How does a binder grip a surface that mixes opposite charges, small hydrophobic patches and exposed backbone? That is the problem posed by a site spanning helices and strands on nucleoid-associated protein COY57_00490 from Bacteroidota. The binder is a nanobody.

Target sequence: MFDKFLGKNLMGKMGEMQKQMEEMKQKLENISVIGEAENGKVKVVSNGNRMIRSITIDEDFKTSSSTSILQDAIILASNRALEQAERVEKSEMSHAAMGILPGLG

Starting nanobody: QVQLVESGGGLVQVGGSLRLSCVVSGSISGGYNTGWYRQAPGKRREMVADIISERFTDYAGSVKGRFTISRDNAKKTSYLQMNNVKPEDTGVYYCRLIDFREYWGQGTQVTVSS

Predicted complex (target, then binder):
């Protein structure tokens, strides 16, 4: 059971925070970031929610490389893309927090 | 079938201004990362400015405060406003767009004289 007066204020702030988080997830879904390996011969695109959207491999690199070299390059490019997605998420969270955190106080 | 066409390059005097445009043709999804890169002869292509999200824009330190990137989604066009140009800004400027893939334009030459 929540205090009638205090519970309404807390529920309102939680509702606004949930709305901001949902809006941020929608924004991040449509943002594209890229990670590269092997001087751009392997490229991975992720969205802002860390979902991989594409992997592109230079054809000459593909045909001249062992499986393990290809796998390592894909992992490295993927992790670099995910790092960029994290940078974007932190930027979007910082902006959203300016509208929420003072009110949570 | 996405193509990027840069324009607006040319000769500009030290301290002057120039505006580059990049028009996107073809089908792209919404919410794309767009940017400008440059390459001087014998040097590596370097980032100049990127719009990563609606509210996240990144600039190379050497151009911060002098160059401004913007975009017009209705016109499918990005812009690089170059103010107070310096000789070291000379190079070929490439537009880049990231949607599901990375796309590059063919480049436009900028030459800063004197």
């Amino acid at each position: 059971m929540f205090d009638k007066f205090l519970g309404k204020n807390l529920m309102g702030k939680m509702g606004e925070m949930q709305k901001q988080m949902e809006e941020m997830k929608q924004k991040l879904e449509n943002i594209s970031v890229i990670g590269e390996a092997e001087n751009g011969k392997v490229k991975v695109v992720s969205n802002g929610n860390r979902m991989i959207r594409s992997i592109t491999i230079d054809e000459d690199f593909k045909t001249s490389s062992s499986t393990s070299i290809l796998q390592d390059a894909i992992i490295l490019a993927s992790n670099r893309a995910l790092e960029q997605a994290e940078r974007v998420e932190k930027s979007e969270m910082s902006h959203a927090a300016m509208g929420i955190l003072p009110g949570l106080g | 079938q996405v193509q990027l066409v840069e324009s607006g390059g040319g000769l500009v005097q030290v301290g002057g201004s120039l505006r580059l445009s990049c028009v996107v043709s073809g089908s792209i999804s919404g919410g794309y990362n767009t940017g400008w890169y440059r390459q001087a002869p014998g040097k590596r292509r370097e980032m100049v400015a990127d719009i990563i999200s609606e509210r996240f824009t990144d600039y190379a330190g050497s151009v911060k405060g002098r160059f401004t990137i913007s975009r017009d989604n209705a016109k499918k066009t990005s812009y690089l406003q170059m103010n107070n140009v310096k000789p070291e800004d000379t190079g070929v400027y490439y537009c880049r767009l990231i949607d599901f893939r990375e796309y590059w334009g063919q480049g436009t030459q900028v030459t800063v004289s004197s």

All structures and outcomes here come from computation, and none from experiment. Numbering is sequential along each chain, not an antibody scheme. Target residues are labelled as such; all others belong to the nanobody. Each design is compared with the parent, the best design so far, and its mutations carry forward only if it improves on that parent.

Q: Is Ser53 to Thr with Phe100 to Asp predicted to bind more strongly, more weakly or the same?

A: More strongly, making this the parent. In CDR2, Thr53 keeps serine's contact with target Ile31 and hydrogen bond to target Glu92, and now also packs against that glutamate, plausibly through its extra methyl. In CDR3, Asp100 gives up contact with target Arg53 but keeps the backbone hydrogen bond to target Ser54. Either mutation could be responsible.

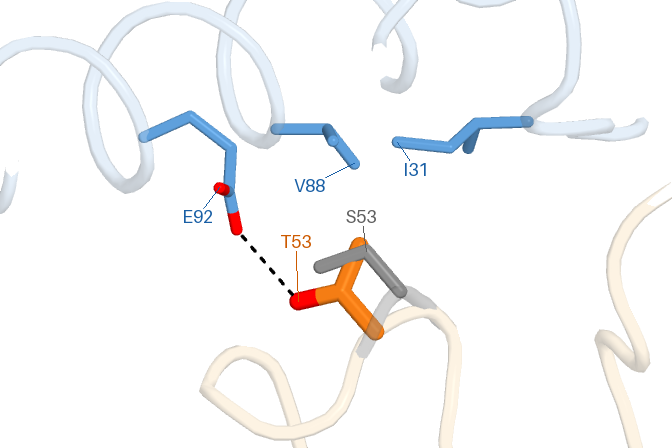
Ser53 to Thr near target Ile31, Val88 and Glu92, with the old side chain gray, the new one orange and target residues blue. In every panel, a dashed line is a polar contact in that particular model; the discussion ignores those that don't recur across predictions.

Q: Is Gly30 to Ser with Glu102 to Asp likely to harm binding?

A: No, it is predicted to help, and both carry forward. The shorter Asp102 in CDR3 keeps the salt bridge to target Lys43 while no longer sitting near target Glu36, probably easing repulsion. Arg96 now pairs with that glutamate, and Asp58 with target Arg87. Ser30 in CDR1 only grazes the target.

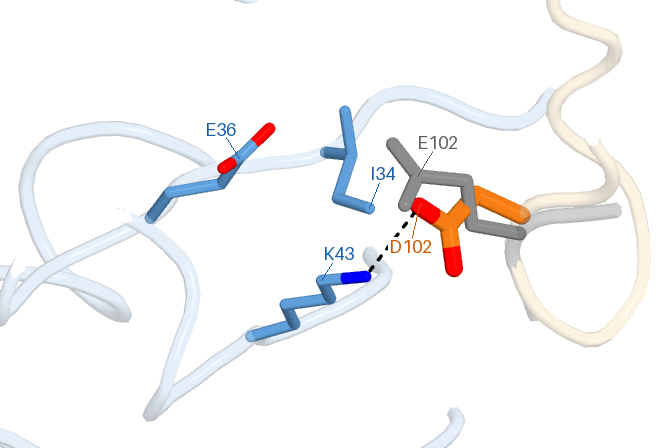
Glu102 to Asp beside target Ile34, Glu36 and Lys43.

Q: Would Thr53 to Asp with Arg55 to Asp give a better binder?

A: No, a far worse one is predicted, with no reliable pose. In the parent, Thr53 hydrogen-bonds to target Glu92 and Arg55 of CDR2 forms a salt bridge with it. Two carboxylates there would probably repel it.

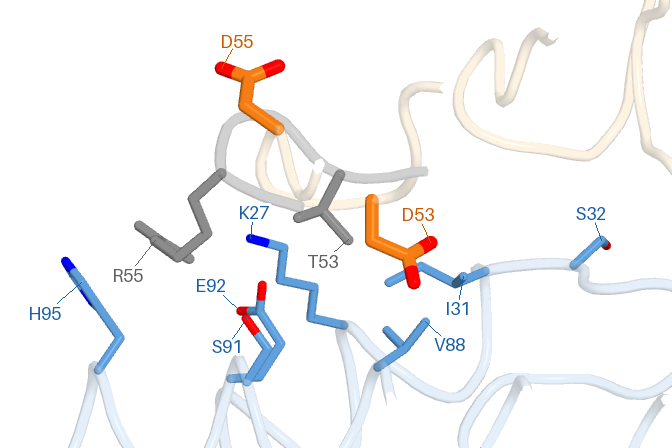
Thr53 to Asp and Arg55 to Asp, overlaid on the parent's pose near target Lys27, Ile31, Glu92 and His95.

Q: True or false: Arg55 to Asp with Phe56 to Tyr weakens predicted binding.

A: True. Position 55 lies between opposite charges, so Asp55 gains a salt bridge to target Lys27 but faces a like charge in target Glu92. Next door, Tyr56 keeps phenylalanine's contacts with target Val88 and Ser91 but loses target Arg87, as does Asp58.

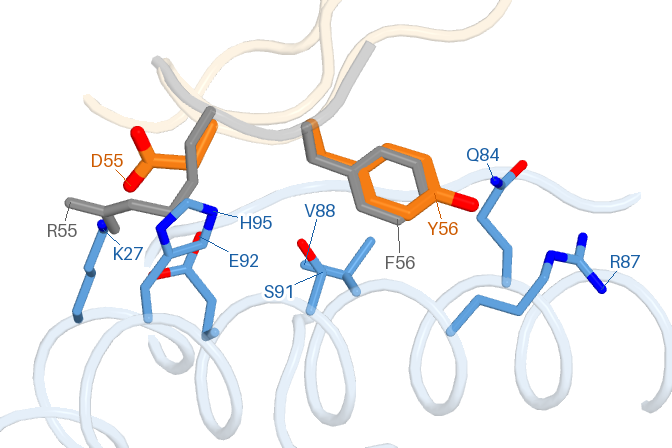
Arg55 to Asp and Phe56 to Tyr near target Lys27, Arg87, Val88 and Glu92.

Q: Where does Arg55 to Phe with Ile98 to Phe fall: stronger, weaker or unchanged?

A: Much weaker, by prediction. Phe55 lies against target Glu92 and His95 but cannot form a salt bridge. In CDR3, Phe98 trades target Val33 and Ile34 for Val45. Backbone hydrogen bonds from Gly31, Asp99 and Asp100 vanish, suggesting that the rings displace the loops.

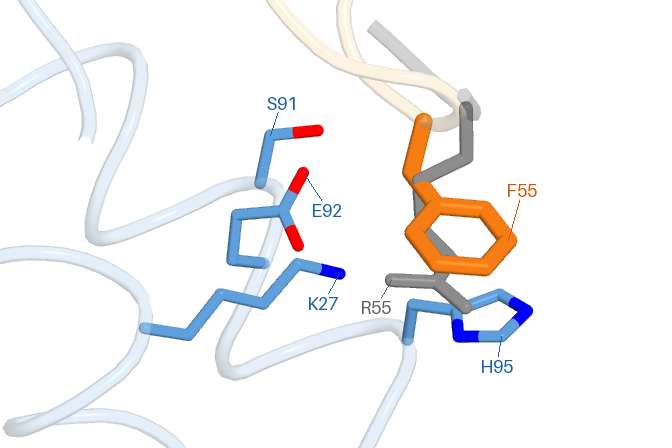
Arg55 to Phe among target Lys27, Ser91, Glu92 and His95.

Q: Should Phe56 to Leu with Ile98 to Tyr be expected to hurt binding?

A: Yes, it is likely harmful. Leu56 holds target Arg87 and Val88 but loses Ser91. Tyr98 touches the same target residues as isoleucine, Ser32, Val33 and Ile34, yet Asp102 stops packing on target Ile34. The ring may crowd this strand.

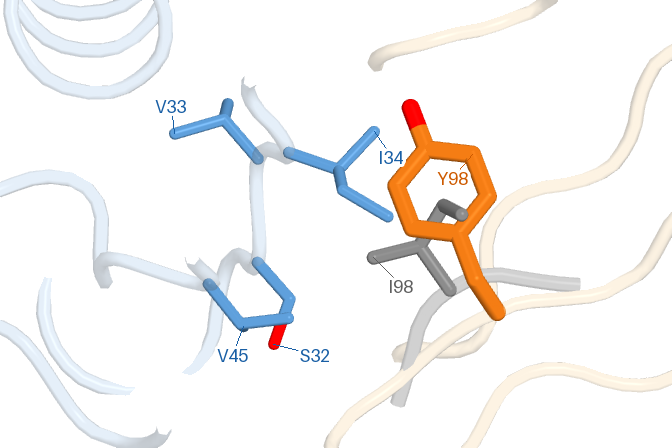
Ile98 to Tyr against target Ser32, Val33, Ile34 and Val45.

Q: Would Phe56 to Trp with Asp58 to Asn improve on the parent?

A: No, predicted binding is far worse. The bulkier Trp56 touches target Arg87 and Val88 but loses Ser91. Neutral Asn58 forfeits the CDR2 salt bridge to target Arg87 and finds no lasting partner. A new bridge from Asp100 to target Arg53 evidently does not compensate.

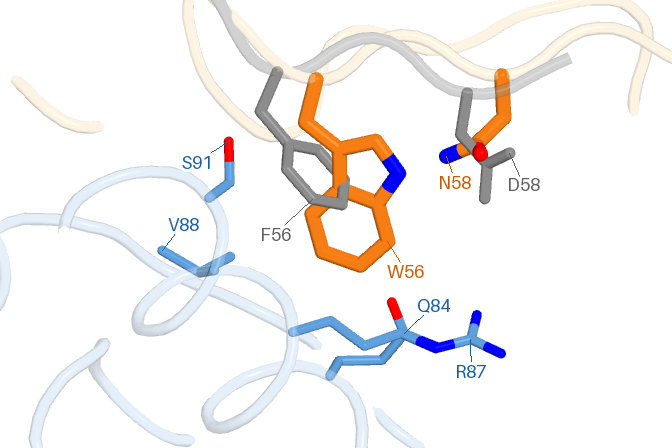
Phe56 to Trp and Asp58 to Asn near target Arg87, Val88 and Ser91.

Q: True or false: Ile98 to Met with Asp99 to Ser makes a weaker binder.

A: True, far weaker in the prediction, and no dependable pose emerges. In the parent, Ile98 covers target Ser32 to Ile34 while the Asp99 backbone bonds to target Ser32. Flexible methionine may seat this CDR3 segment less firmly than branched isoleucine.

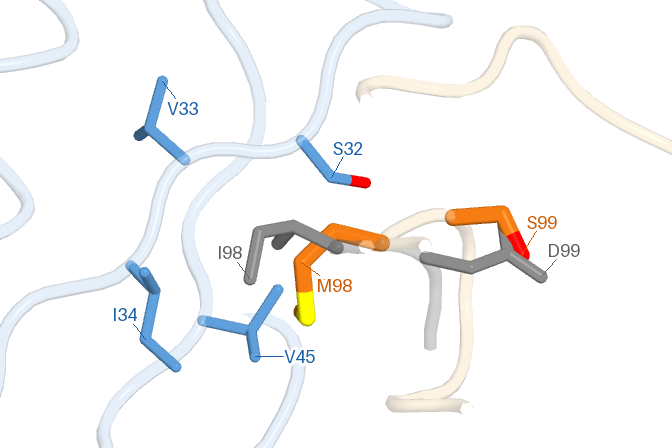
Ile98 to Met and Asp99 to Ser with target Ser32, Val33, Ile34 and Val45.

Q: Does Gly31 to Tyr with Arg96 to Asn strengthen binding, weaken it or leave it alone?

A: It is predicted to weaken it greatly. In CDR1, Tyr31 touches target Lys27 but loses glycine's backbone hydrogen bond to target Asn30. In CDR3, the short, neutral Asn96 abandons both the packing on target Ile34 and the salt bridge to target Glu36.

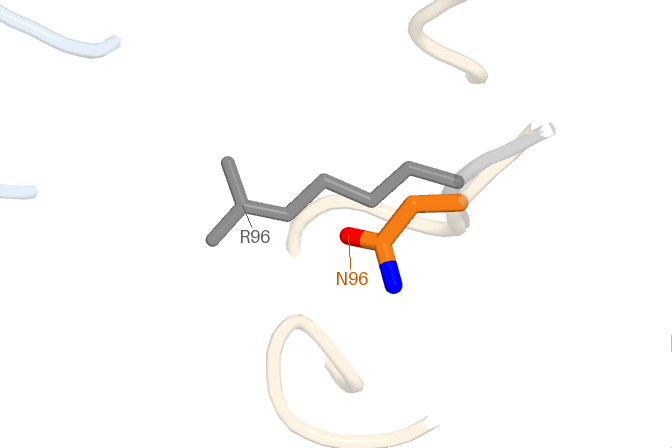
Arg96 to Asn, with the parent overlaid on the new pose and no target residue near enough to draw.

Q: Is Phe56 to Leu with Arg101 to Ile likely to be harmful?

A: No, predicted binding improves, and this becomes the parent. Leu56 again contacts target Arg87 and Val88. In CDR3, Arg101 only brushes target Val45; Ile101 also brushes target Ser54 and Thr56, and Ile98 gains target Val45. A nonpolar residue may suit this patch, though such light contacts explain little and neither mutation is tested alone.

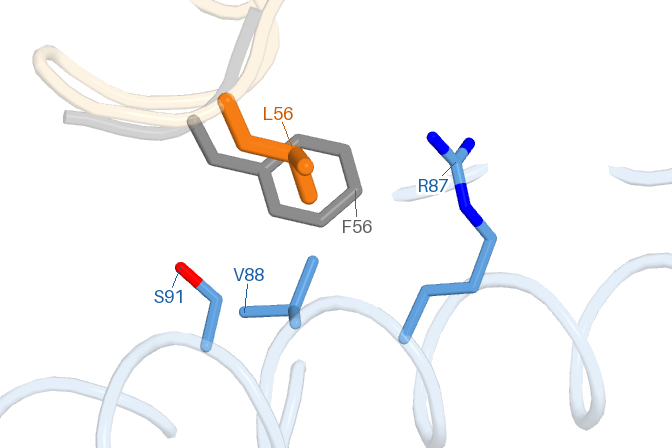
Phe56 to Leu beside target Arg87, Val88 and Ser91.

Q: Would Glu54 to Asn with Ile101 to Val yield a better binder?

A: No, the prediction is much worse. Asn54 in CDR2 loses glutamate's salt bridge to target Lys27. Val101 keeps the same light contacts, but Ile98 loses target Val33 and Val45, and Asp58 its bridge to target Arg87. The damage appears spread across both loops.

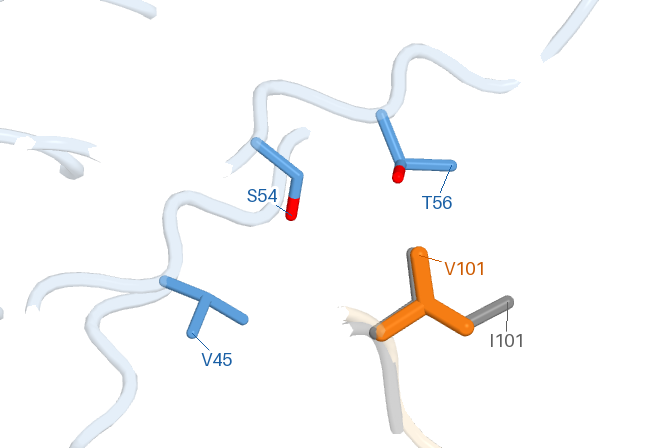
Ile101 to Val near target Val45, Ser54 and Thr56.

Q: True or false: Ile98 to Leu with Asp99 to Glu lowers predicted affinity.

A: True. Leu98 stays on the target strand but misses target Val45, and Arg96 loses its bridge to target Glu36. Glu99 keeps the backbone bond to target Ser32. Since leucine and isoleucine are isomers, shape may matter at 98 beyond hydrophobicity.

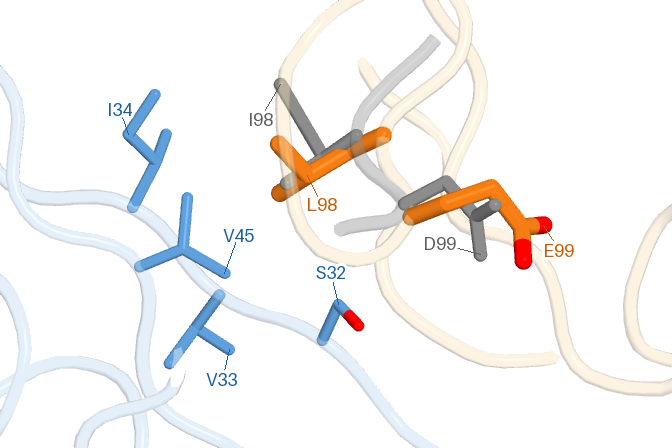
Ile98 to Leu and Asp99 to Glu by target Ser32, Val33, Ile34 and Val45.

Q: Stronger, weaker or no change: where does Arg55 to Asn with Asp99 to Ser belong?

A: Weaker, as modelled. Asn55 replaces the salt bridge to target Glu92 with a hydrogen bond, and still touches target His95 without hydrogen-bonding to it. Ser99 preserves the backbone bond to target Ser32, but Ile98 slips off target Val33.

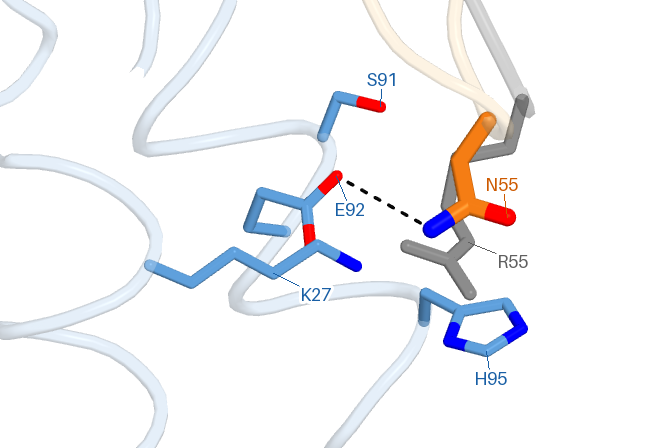
Arg55 to Asn among target Lys27, Ser91, Glu92 and His95.

Q: Is binding likely to suffer from Glu54 to Asp with Arg55 to Gly?

A: Yes, severely, in a prediction that finds no convincing pose. Glycine removes the side chain that engages target Glu92 and His95, and may loosen CDR2. Aspartate has less reach toward target Lys27.

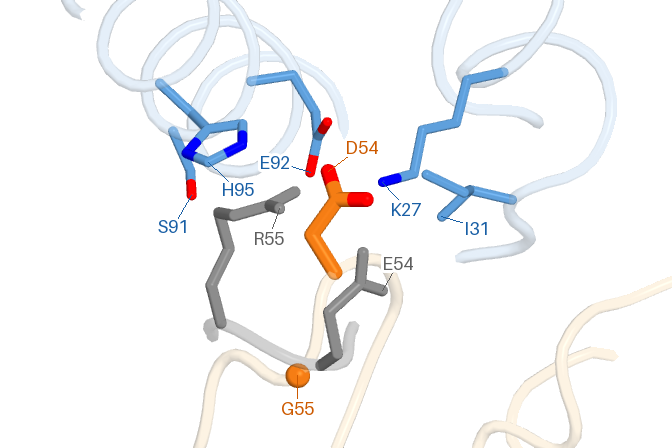
Glu54 to Asp and Arg55 to Gly, overlaid on the parent's pose near target Lys27, Glu92 and His95.

Q: Would Thr53 to Phe with Asp99 to Asn bind better than the parent?

A: No, it is predicted to bind worse. Phe53 adds target Lys27 and Glu92 to its Ile31 contact, but Glu54 loses its bridge to that lysine, perhaps through crowding. Asn99 keeps its backbone bond, while Ile98 loses target Ser32 and Val33.

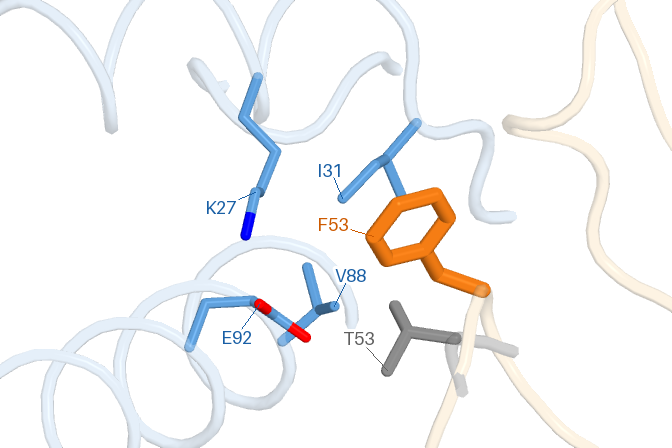
Thr53 to Phe near target Lys27, Ile31, Val88 and Glu92.

Q: True or false: Asp58 to Gln with Asp99 to Asn weakens binding.

A: True, according to the prediction. Gln58 offers target Arg87 a neutral hydrogen bond in place of a salt bridge, probably a poorer match. Asn99 again keeps its backbone bond to target Ser32, and Ile98 again loses target Val33.

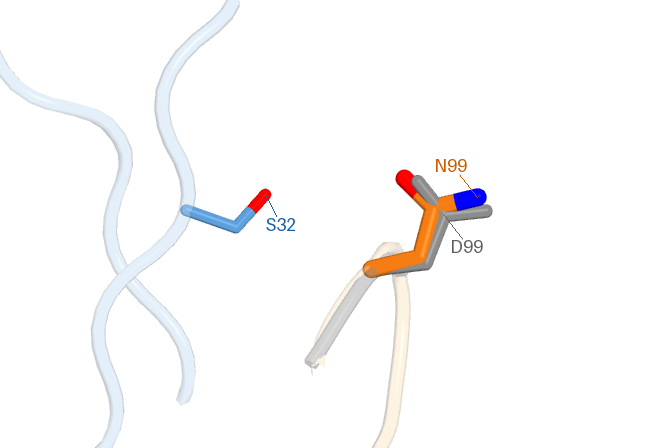
Asp99 to Asn beside target Ser32.

Q: Is Glu54 to Asp with Arg55 to Gln stronger, weaker or unchanged?

A: About unchanged in predicted binding, so the parent stays. Asp54 has no stable contact, and Gln55 only packs against target His95. The salt bridges to target Lys27 and Glu92 disappear, but so do the like-charge pairings with those same residues, and the effects may cancel. Because the glycine design also has Asp54, glutamine appears much better than glycine at 55.

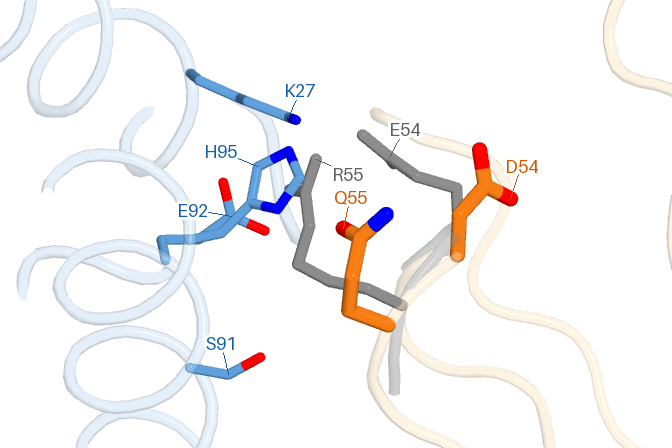
Glu54 to Asp and Arg55 to Gln near target Lys27, Glu92 and His95.

Q: Is Asn33 to Tyr with Arg55 to Ser likely to damage binding?

A: Yes, harm is predicted. In CDR1, Tyr33 loses asparagine's hydrogen bond to the backbone of target Ser32, and Ile98 loses target Ser32 and Val33. Ser55 still touches target His95 but has only a hydrogen bond to target Glu92 in place of the salt bridge.

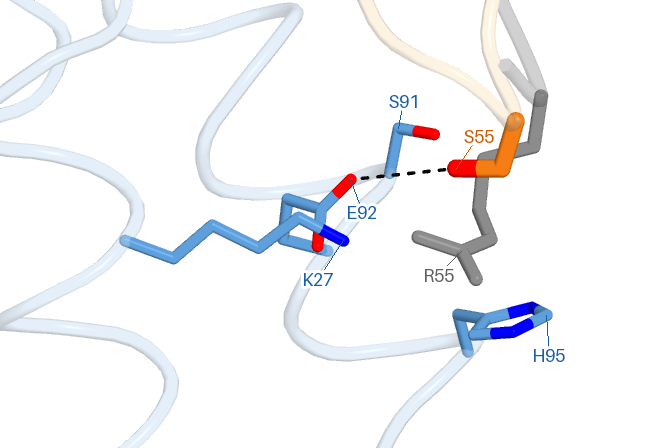
Arg55 to Ser among target Lys27, Ser91, Glu92 and His95.

Q: Would Thr53 to Ile with Ile98 to Trp make a better binder?

A: No, a far poorer one is predicted, without a trustworthy pose. Isoleucine removes the hydroxyl beside target Ile31, and tryptophan may be too bulky for the strand surface that Ile98 covers.

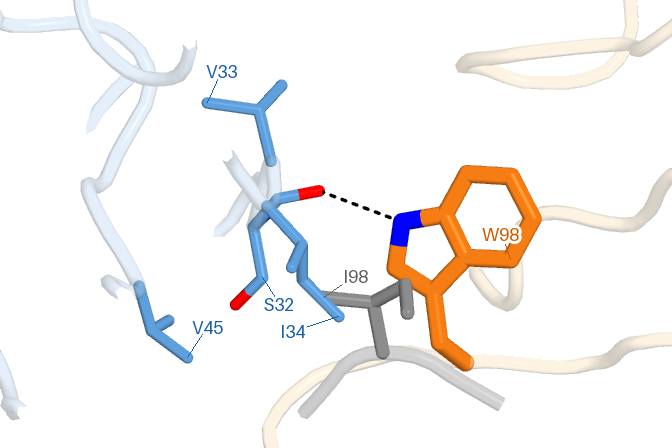
Ile98 to Trp at target Ser32, Val33, Ile34 and Val45.

The best design overall carries Gly30 to Ser, Ser53 to Thr, Phe56 to Leu, Phe100 to Asp, Arg101 to Ile and Glu102 to Asp. It is predicted to bind far better than the starting nanobody, with a confidently modelled interface.

Final nanobody: QVQLVESGGGLVQVGGSLRLSCVVSGSISSGYNTGWYRQAPGKRREMVADIITERLTDYAGSVKGRFTISRDNAKKTSYLQMNNVKPEDTGVYYCRLIDDIDYWGQGTQVTVSS

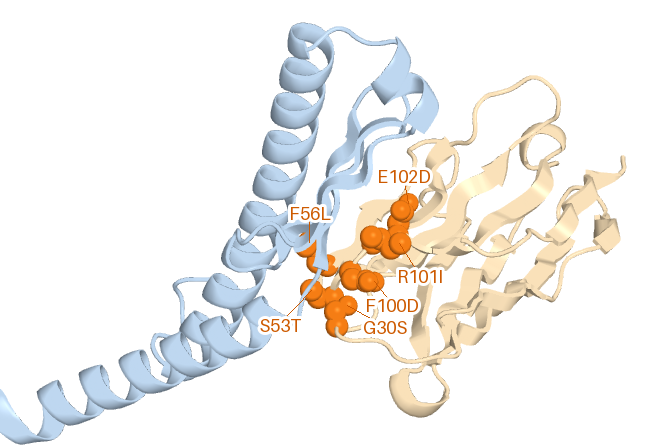
The final complex, with the target pale blue, the nanobody pale orange and the mutated side chains as orange spheres.

Because mutations come in pairs, preferences at single positions are inferences. On the target's strands, the predictions favor a compact, branched isoleucine at 98, flanked by Arg96 and Asp102 to match target Glu36 and Lys43. They also favor preserving the hydrogen bonds from Gly31, Asn33, Asp99 and Asp100 to target Asn30, Ser32 and Ser54. Every design replacing Asp99 fares worse, although its backbone contact does not explain why.

On the helices, the predictions favor a small hydroxyl-bearing residue at 53, a moderate hydrophobe at 56 against target Val88, and aspartate at 58 for target Arg87. Position 55 suits a long polar side chain along target His95: arginine with Glu54, or glutamine with Asp54. They argue against aromatic rings at 53, 55 and 98, glycine at 55, extra acids facing target Glu92, and removing the charge at 58 or 96.